The target is an SCP domain-containing protein from Amniota, possibly a single domain of it.

Target sequence: MISRLFTCVLPLLHFCLSSGLYQPKTLPDIGDAEFIEECVRTHNGFRSGVNPPASNMLYMSWDPDLAKTARGWAKRCEFKHNIYLQEPGQAHPRFTSVGENLWTGSLSIFSVQDAITSWYKEVRNYTYTTNSCSRICGHYTQVVWAQSYKVGCAVHFCPIVSYFSGTNAAHFVCNYGPA

Starting binder, a 71-residue minibinder: GILEVYSKDGIKFEVDFDELIVRIKYKGEEKVLNVSYLALTEREGYIYINFTDKETGNEYSLRVDENKRVV

Predicted structure:
């Protein structure tokens, strides 16, 4: 008994720490104040820095209903846009037009700032990787849409996300009102 | 698993989200990028594979349609 415990203490401790590799990272919920602040601050940081500057850029603030919509969609672990955003009353009690951005990557590399930065840089990265960007590049446009004044985001741990060939993903969704 | 995407120029990208590797294959030649960042984003029916070359710090984004073709 005792020798078995001592013999296994280091392996059990190591095994318990290794078991954490298959459990979700402690990802924040939509009520987490630091998560909320980081989402809002990061969006407004990019919005204030657009070129050319937009004098009509509305300050973006948190919306708990958009965050609930984002959480509900994130929990499906599907890499596709929410099909209910265009149905009246489905995505938000007041907004009839709700925007969306998606990000999926390994849990080990997830941060709110990196995910939102990836959306903001879409137009610049698009320019580097293709011959044309005849459209505004929708992730960037949604982040900096001057008329969008509400955002709600959620992140969910997904062992598997459809269309994402990796495992143990952080699946991050932001919804915006109005779109 | 590995995501395979193809350009019309005959370039094949093998994207390994678990190992953080992008393999670029063209006419029998292969270049392997170790990436410090690798994630998917989506907009208007296009999938974007976003990655950062760990060695150079260069950032890339591949726009991919539903048929896994770079567009």
């Amino acid at each position: 008994m005792i020798s078995r415990l001592f013999t296994c203490v280091l392996p059990l401790l190591h095994f318990c720490l290794s078991s954490g590799l298959y459990q979700p990272k402690t990802l924040p919920d939509i009520g987490d104040a630091e998560f909320i602040e980081e989402c809002v601050r990061t969006h407004n940081g990019f919005r204030s820095g657009v070129n050319p500057p937009a004098s009509n850029m509305l300050y973006m603030s948190w919306d708990p209903d958009l965050a609930k919509t984002a959480r509900g969609w994130a929990k499906r672990c599907e890499f596709k846009h929410n099909i209910y955003l265009q149905e009246p009353g489905q995505a938000h009690p007041r907004f009839t037009s709700v925007g969306e951005n998606l990000w999926t990557g390994s849990l080990s590399i997830f941060s709110v700032q990196d995910a939102i930065t990836s959306w903001y840089k879409e137009v610049r990265n698009y320019t580097y990787t293709t011959n044309s960007c005849s459209r505004i590049c929708g992730h960037y446009t949604q982040v900096v849409w001057a008329q969008s004044y509400k955002v709600g985001c959620a992140v969910h741990f997904c062992p598997i996300v459809s269309y994402f060939s990796g495992t143990n993903a952080a699946h991050f969704v932001c919804n915006y009102g109005p779109a | 698993g590995i995501l395979e995407v193809y350009s019309k120029d005959g370039i094949k990208f093998e994207v390994d989200f678990d190992e953080l590797i992008v393999r670029i294959k063209y006419k029998g030649e292969e270049k392997v990028l170790n990436v410090s960042y690798l994630a998917l984003t989506e907009r208007e029916g296009y999938i974007y594979i976003n990655f950062t070359d760990k060695e150079t710090g260069n950032e890339y984004s591949l726009r991919v349609d539903e048929n896994k073709r770079v567009v």

All structures and binding outcomes here are computational estimates, and none has been measured.

The binder lays its fifth strand along a target strand, with binder L40 making a backbone hydrogen bond to target T104. Binder Y37, A39 and T41 pack against target W103, while binder L40, E42 and I47 meet target F79. Nearby, binder F17 and D18 rest on the target loop from F164 to T167.

## Mutant 1

With E to D at binder position 59, the predicted ranking is essentially unchanged. This seventh-strand residue forms a salt bridge with target K121, and the shorter aspartate keeps it, so either acid seems to serve. The starting design remains the running best.

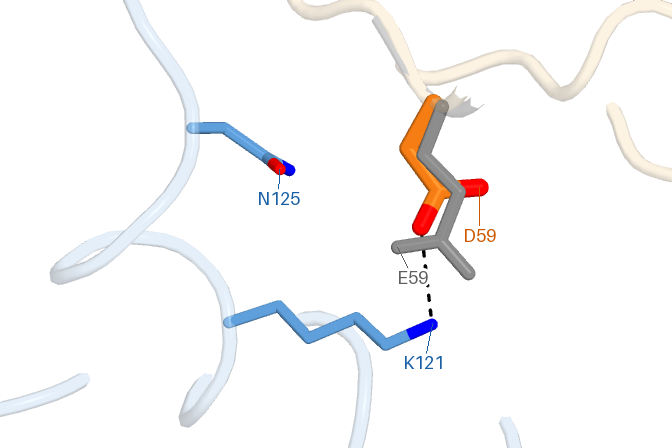
E to D at position 59 beside target K121 and N125, with the old side chain gray, the new one orange and target residues blue. Throughout, dashed lines are the polar contacts of just the one model drawn; the discussion ignores those that don't recur across predictions.

## Mutant 2

Y to M at position 46 and F to Y at position 51 together rank better. Both lie in the binder's sixth strand, and neither touches the target steadily before or after. The contacts do not explain the gain, and neither replacement can be credited alone. Both enter the running best.

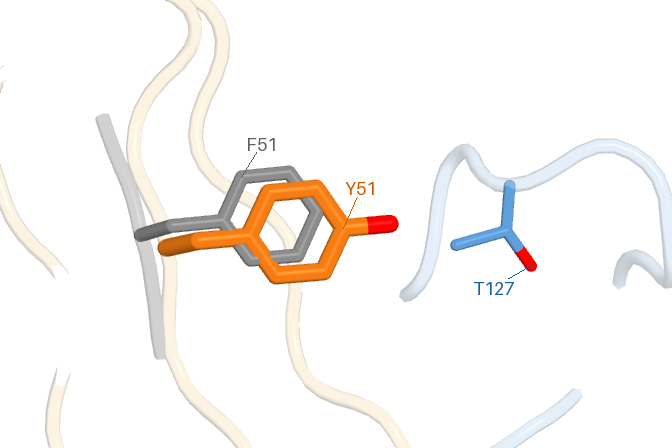
F to Y at position 51, with target T127.

## Mutant 3

K to V at position 68 is strongly disfavored by the calculation. The binder's loop lysine packs against target Y163, whereas the mutant has no reliable docked arrangement. Lysine's long carbon chain may reach a ring that short, branched valine cannot. K68 stays.

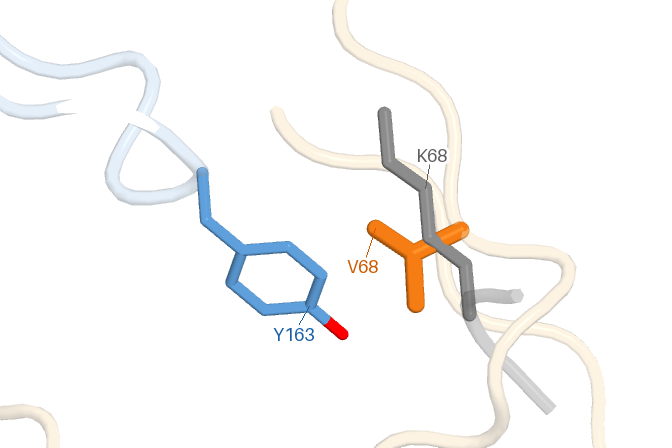
K to V at position 68, overlaid on the running best's pose, with target Y163.

## Mutant 4

F to L at position 17 is predicted to bind far worse. The binder's loop phenylalanine rests against target F164, and with leucine the binder cannot be placed with confidence. Leucine is also hydrophobic, so the flat ring's shape probably matters. F17 is kept.

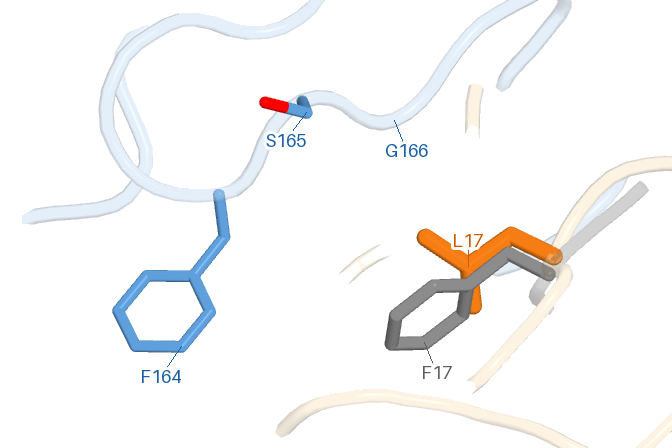
F to L at position 17, with target F164, S165 and G166.

## Mutant 5

The calculation favors V to E at position 71. Neither residue makes lasting target contact from the binder's C-terminus. Elsewhere, binder R43 gains packing on target T141, and binder L3 loses a backbone hydrogen bond to target S165. Glutamate may suit an exposed chain end, though the contacts offer no direct explanation. E71 joins the running best.

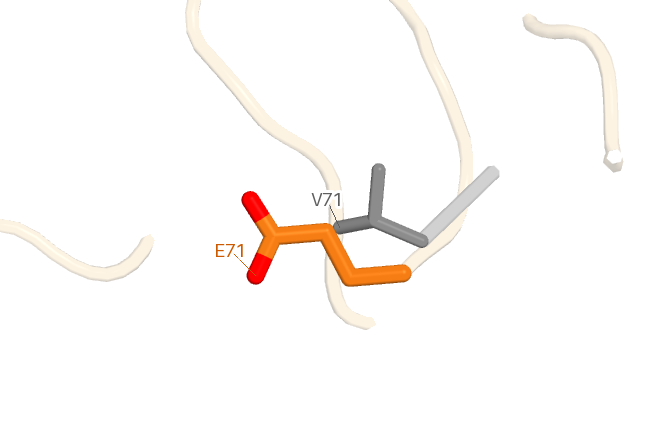
V to E at position 71, with no target residue close enough to be drawn.

## Mutant 6

F to Y at position 17 ranks far worse. Tyrosine still packs on target F164 and also touches G166. Binder L3 regains its bond to target S165, while binder R43 loses target T141. The added hydroxyl may fit poorly against this loop, despite the extra contact. The running best is unchanged.

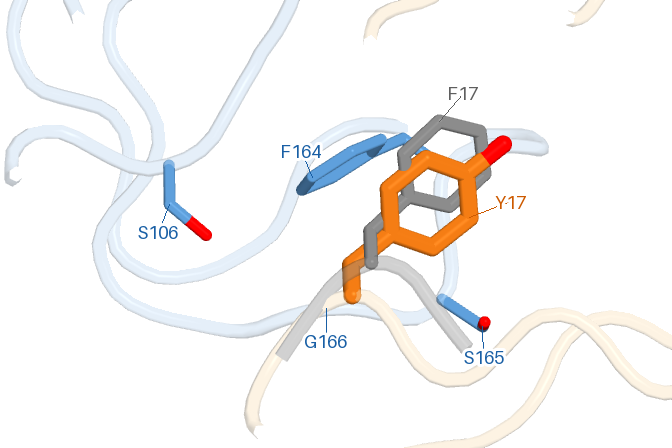
F to Y at position 17, with target S106, F164, S165 and G166.

## Mutant 7

Y to F at position 60 is predicted to bind worse. Neither ring engages the target steadily from the binder's seventh strand, though binder R43 again loses target T141. Why the missing hydroxyl matters is unclear from the contacts. Y60 stays.

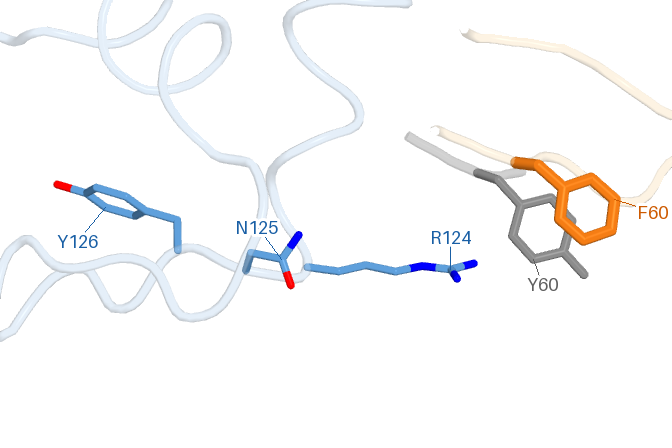
Y to F at position 60, with target R124, N125 and Y126.

## Mutant 8

D to S at position 18, combined with L to E at position 40, is heavily disfavored. In the running best, binder D18 hydrogen-bonds to target T167, and binder L40 nestles among target F79, Y163 and F164. The mutant yields no dependable pose. A charge among those rings is plausibly costly, but the two effects cannot be separated. Neither replacement is kept.

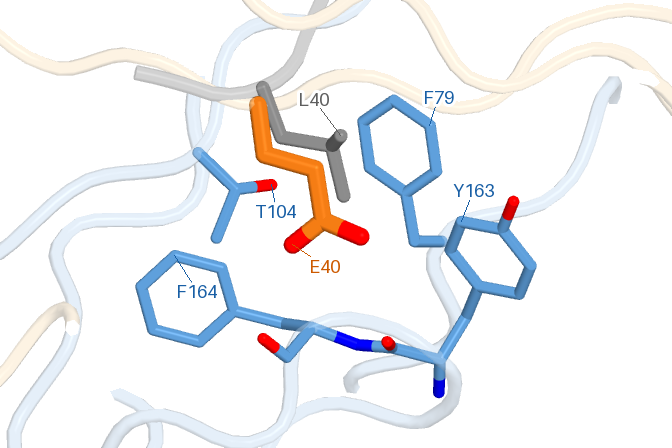
L to E at position 40, overlaid on the running best's pose, with target F79, T104, Y163 and F164.

## Mutant 9

E to M at position 42 is predicted to bind better. The fifth-strand glutamate packs against target F79, H81 and L102 and hydrogen-bonds to H81, but lies near the like charge of target E100. Methionine gives up the H81 bond, keeps the packing and a backbone bond to target L102, and adds contact with target K80. Binder Y37 stops packing on target W103. Relief of charge repulsion and a better hydrophobic fit probably outweigh these losses. M42 is carried into the running best.

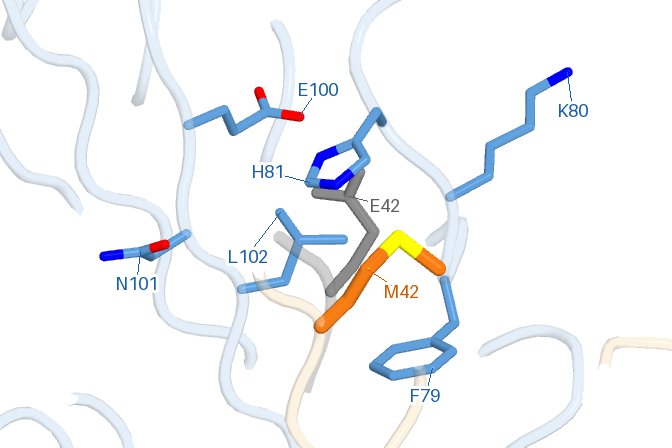
E to M at position 42, with target F79, K80, H81, E100, N101 and L102.

## Mutant 10

Together, D to F at position 18 and E to D at position 71 rank far worse. Binder D18 packs on target G166 and hydrogen-bonds to both the backbone and side chain of T167; phenylalanine holds none of these contacts. Binder position 71 remains free of steady contact, and binder Y37 recovers its packing on target W103. Position 18 is the likelier cause, though it is not isolated here. Both replacements are dropped.

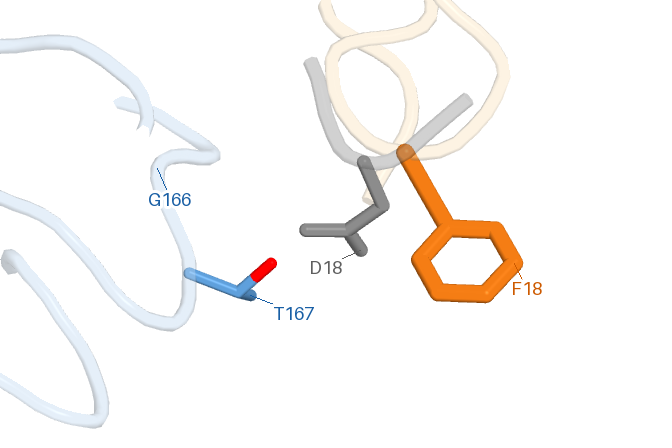
D to F at position 18, with target G166 and T167.

## Mutant 11

The calculation strongly disfavors F to M at position 17. Methionine still touches target F164, but the binder's pose shifts. With leucine and tyrosine also faring badly, this spot appears to need a rigid ring without a polar tip. F17 remains.

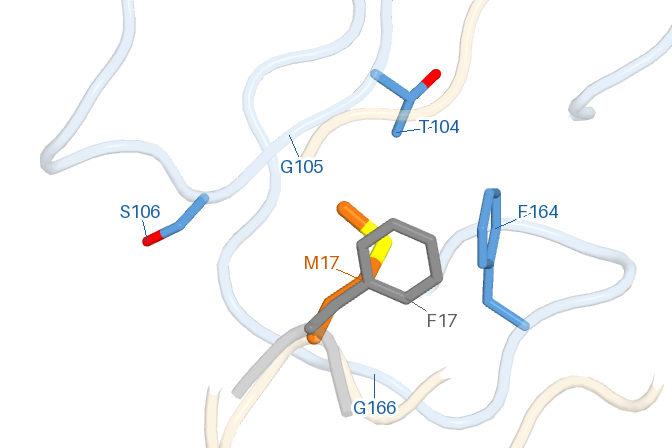
F to M at position 17, with target T104, G105, S106, F164 and G166.

## Mutant 12

D to F at position 65 ranks far worse. The binder's loop aspartate makes a backbone hydrogen bond with target Y163, and the mutant has no trustworthy placement. Because that bond uses the backbone, the bulky ring may act indirectly by reshaping the loop. D65 stays.

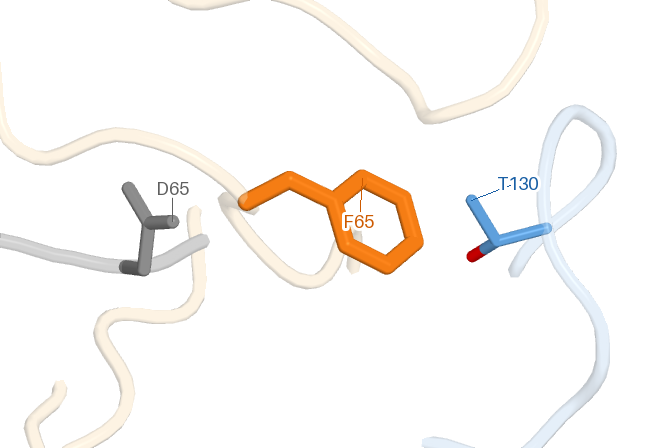
D to F at position 65, overlaid on the running best's pose, with target T130.

## Mutant 13

E to V at position 59 with E to F at position 66 is predicted to bind far worse. Binder E59 pairs with target K121, while loop residue E66 only grazes target Y163. No convincing complex emerges for the mutant. Valine cannot form the salt bridge that aspartate preserved, but the new phenylalanine may share the blame. Neither is retained.

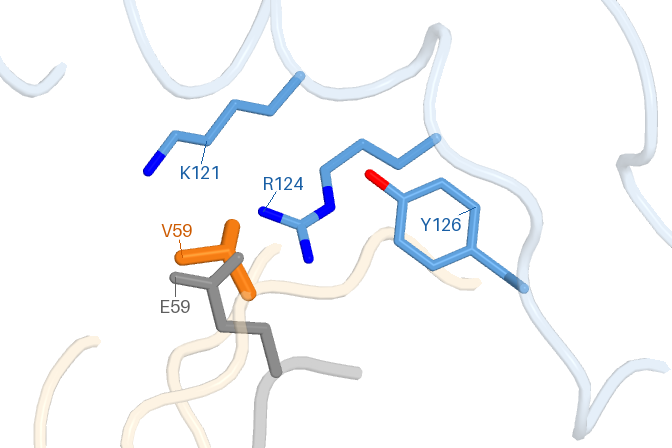
E to V at position 59, with target K121, R124 and Y126.

## Mutant 14

D to L at position 18 is strongly disfavored. Leucine loses aspartate's contacts with target G166 and T167, and binder L3 slips off target Y163. This lone replacement supports the inference that position 18 needs aspartate's hydrogen bonding, which a similarly sized hydrophobic group cannot supply. D18 is kept.

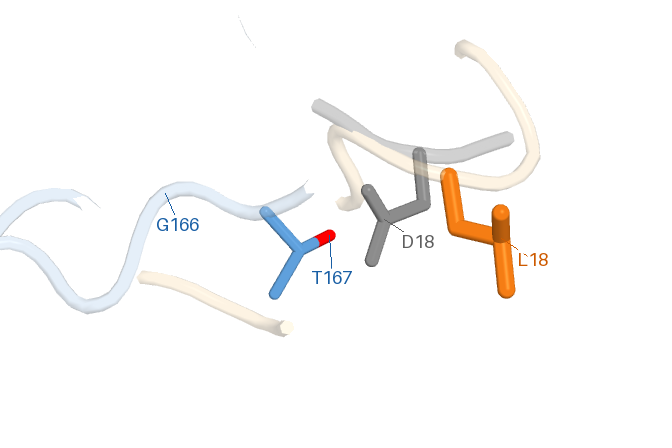
D to L at position 18, with target G166 and T167.

## Mutant 15

E to R at position 66 leaves the ranking about level. Where glutamate brushed target Y163, arginine packs against it and hydrogen-bonds to the backbone of target F79. Binder N50 gains a hydrogen bond to target S118, while binder L3 loses target Y163. The gains and loss may offset each other, and the running best stands.

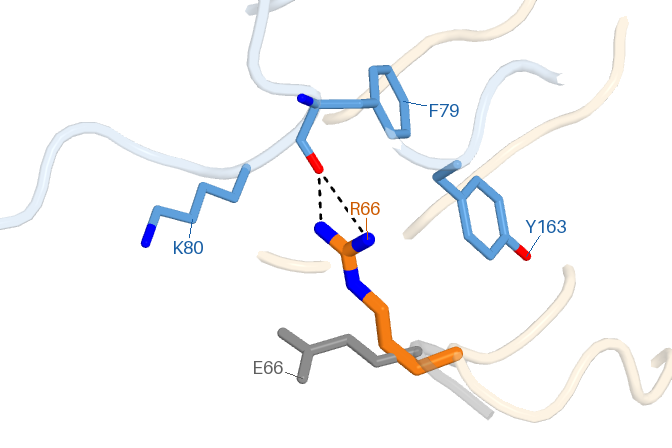
E to R at position 66, with target F79, K80 and Y163.

## The resulting design

The best design overall is mutant 9, which carries Y to M at position 46, F to Y at position 51, V to E at position 71 and E to M at position 42. It is predicted to bind far better than the start, with a confidently modelled interface.

Final binder sequence: GILEVYSKDGIKFEVDFDELIVRIKYKGEEKVLNVSYLALTMREGMIYINYTDKETGNEYSLRVDENKRVE

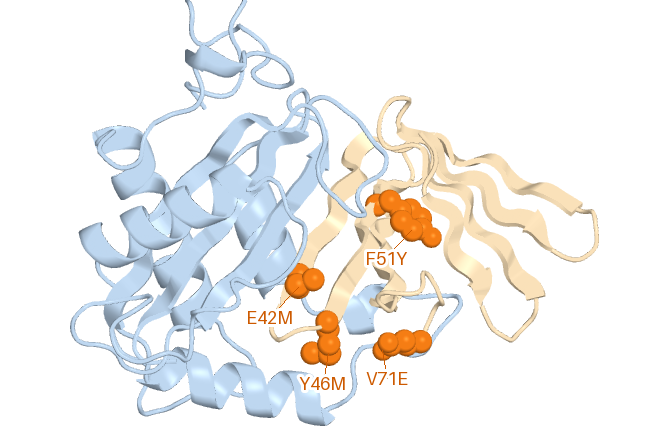
The whole final complex, with the target pale blue, the binder pale orange and side chains that differ from the start as orange spheres.

## What this target wants

The predictions favor a binder strand paired with target L102 and T104, with hydrophobic side chains at binder positions 40 and 42 against the patch around target F79. Methionine is preferred to glutamate at 42, near target E100. Binder Y37, A39 and T41 meet target W103, though they were never varied.

Along the target loop from Y163 to T167, the calculation favors phenylalanine at binder position 17, aspartate at 18 and 65, and lysine at 68. Either acid suits position 59, opposite target K121. Away from steady contact, it prefers Y60, E71 and the M46 and Y51 pair, for reasons the contacts leave open.

The predictions argue against leucine, methionine or tyrosine at binder position 17, hydrophobic residues at 18, phenylalanine at 60 or 65, valine at 68 and, less certainly, a charge at 40.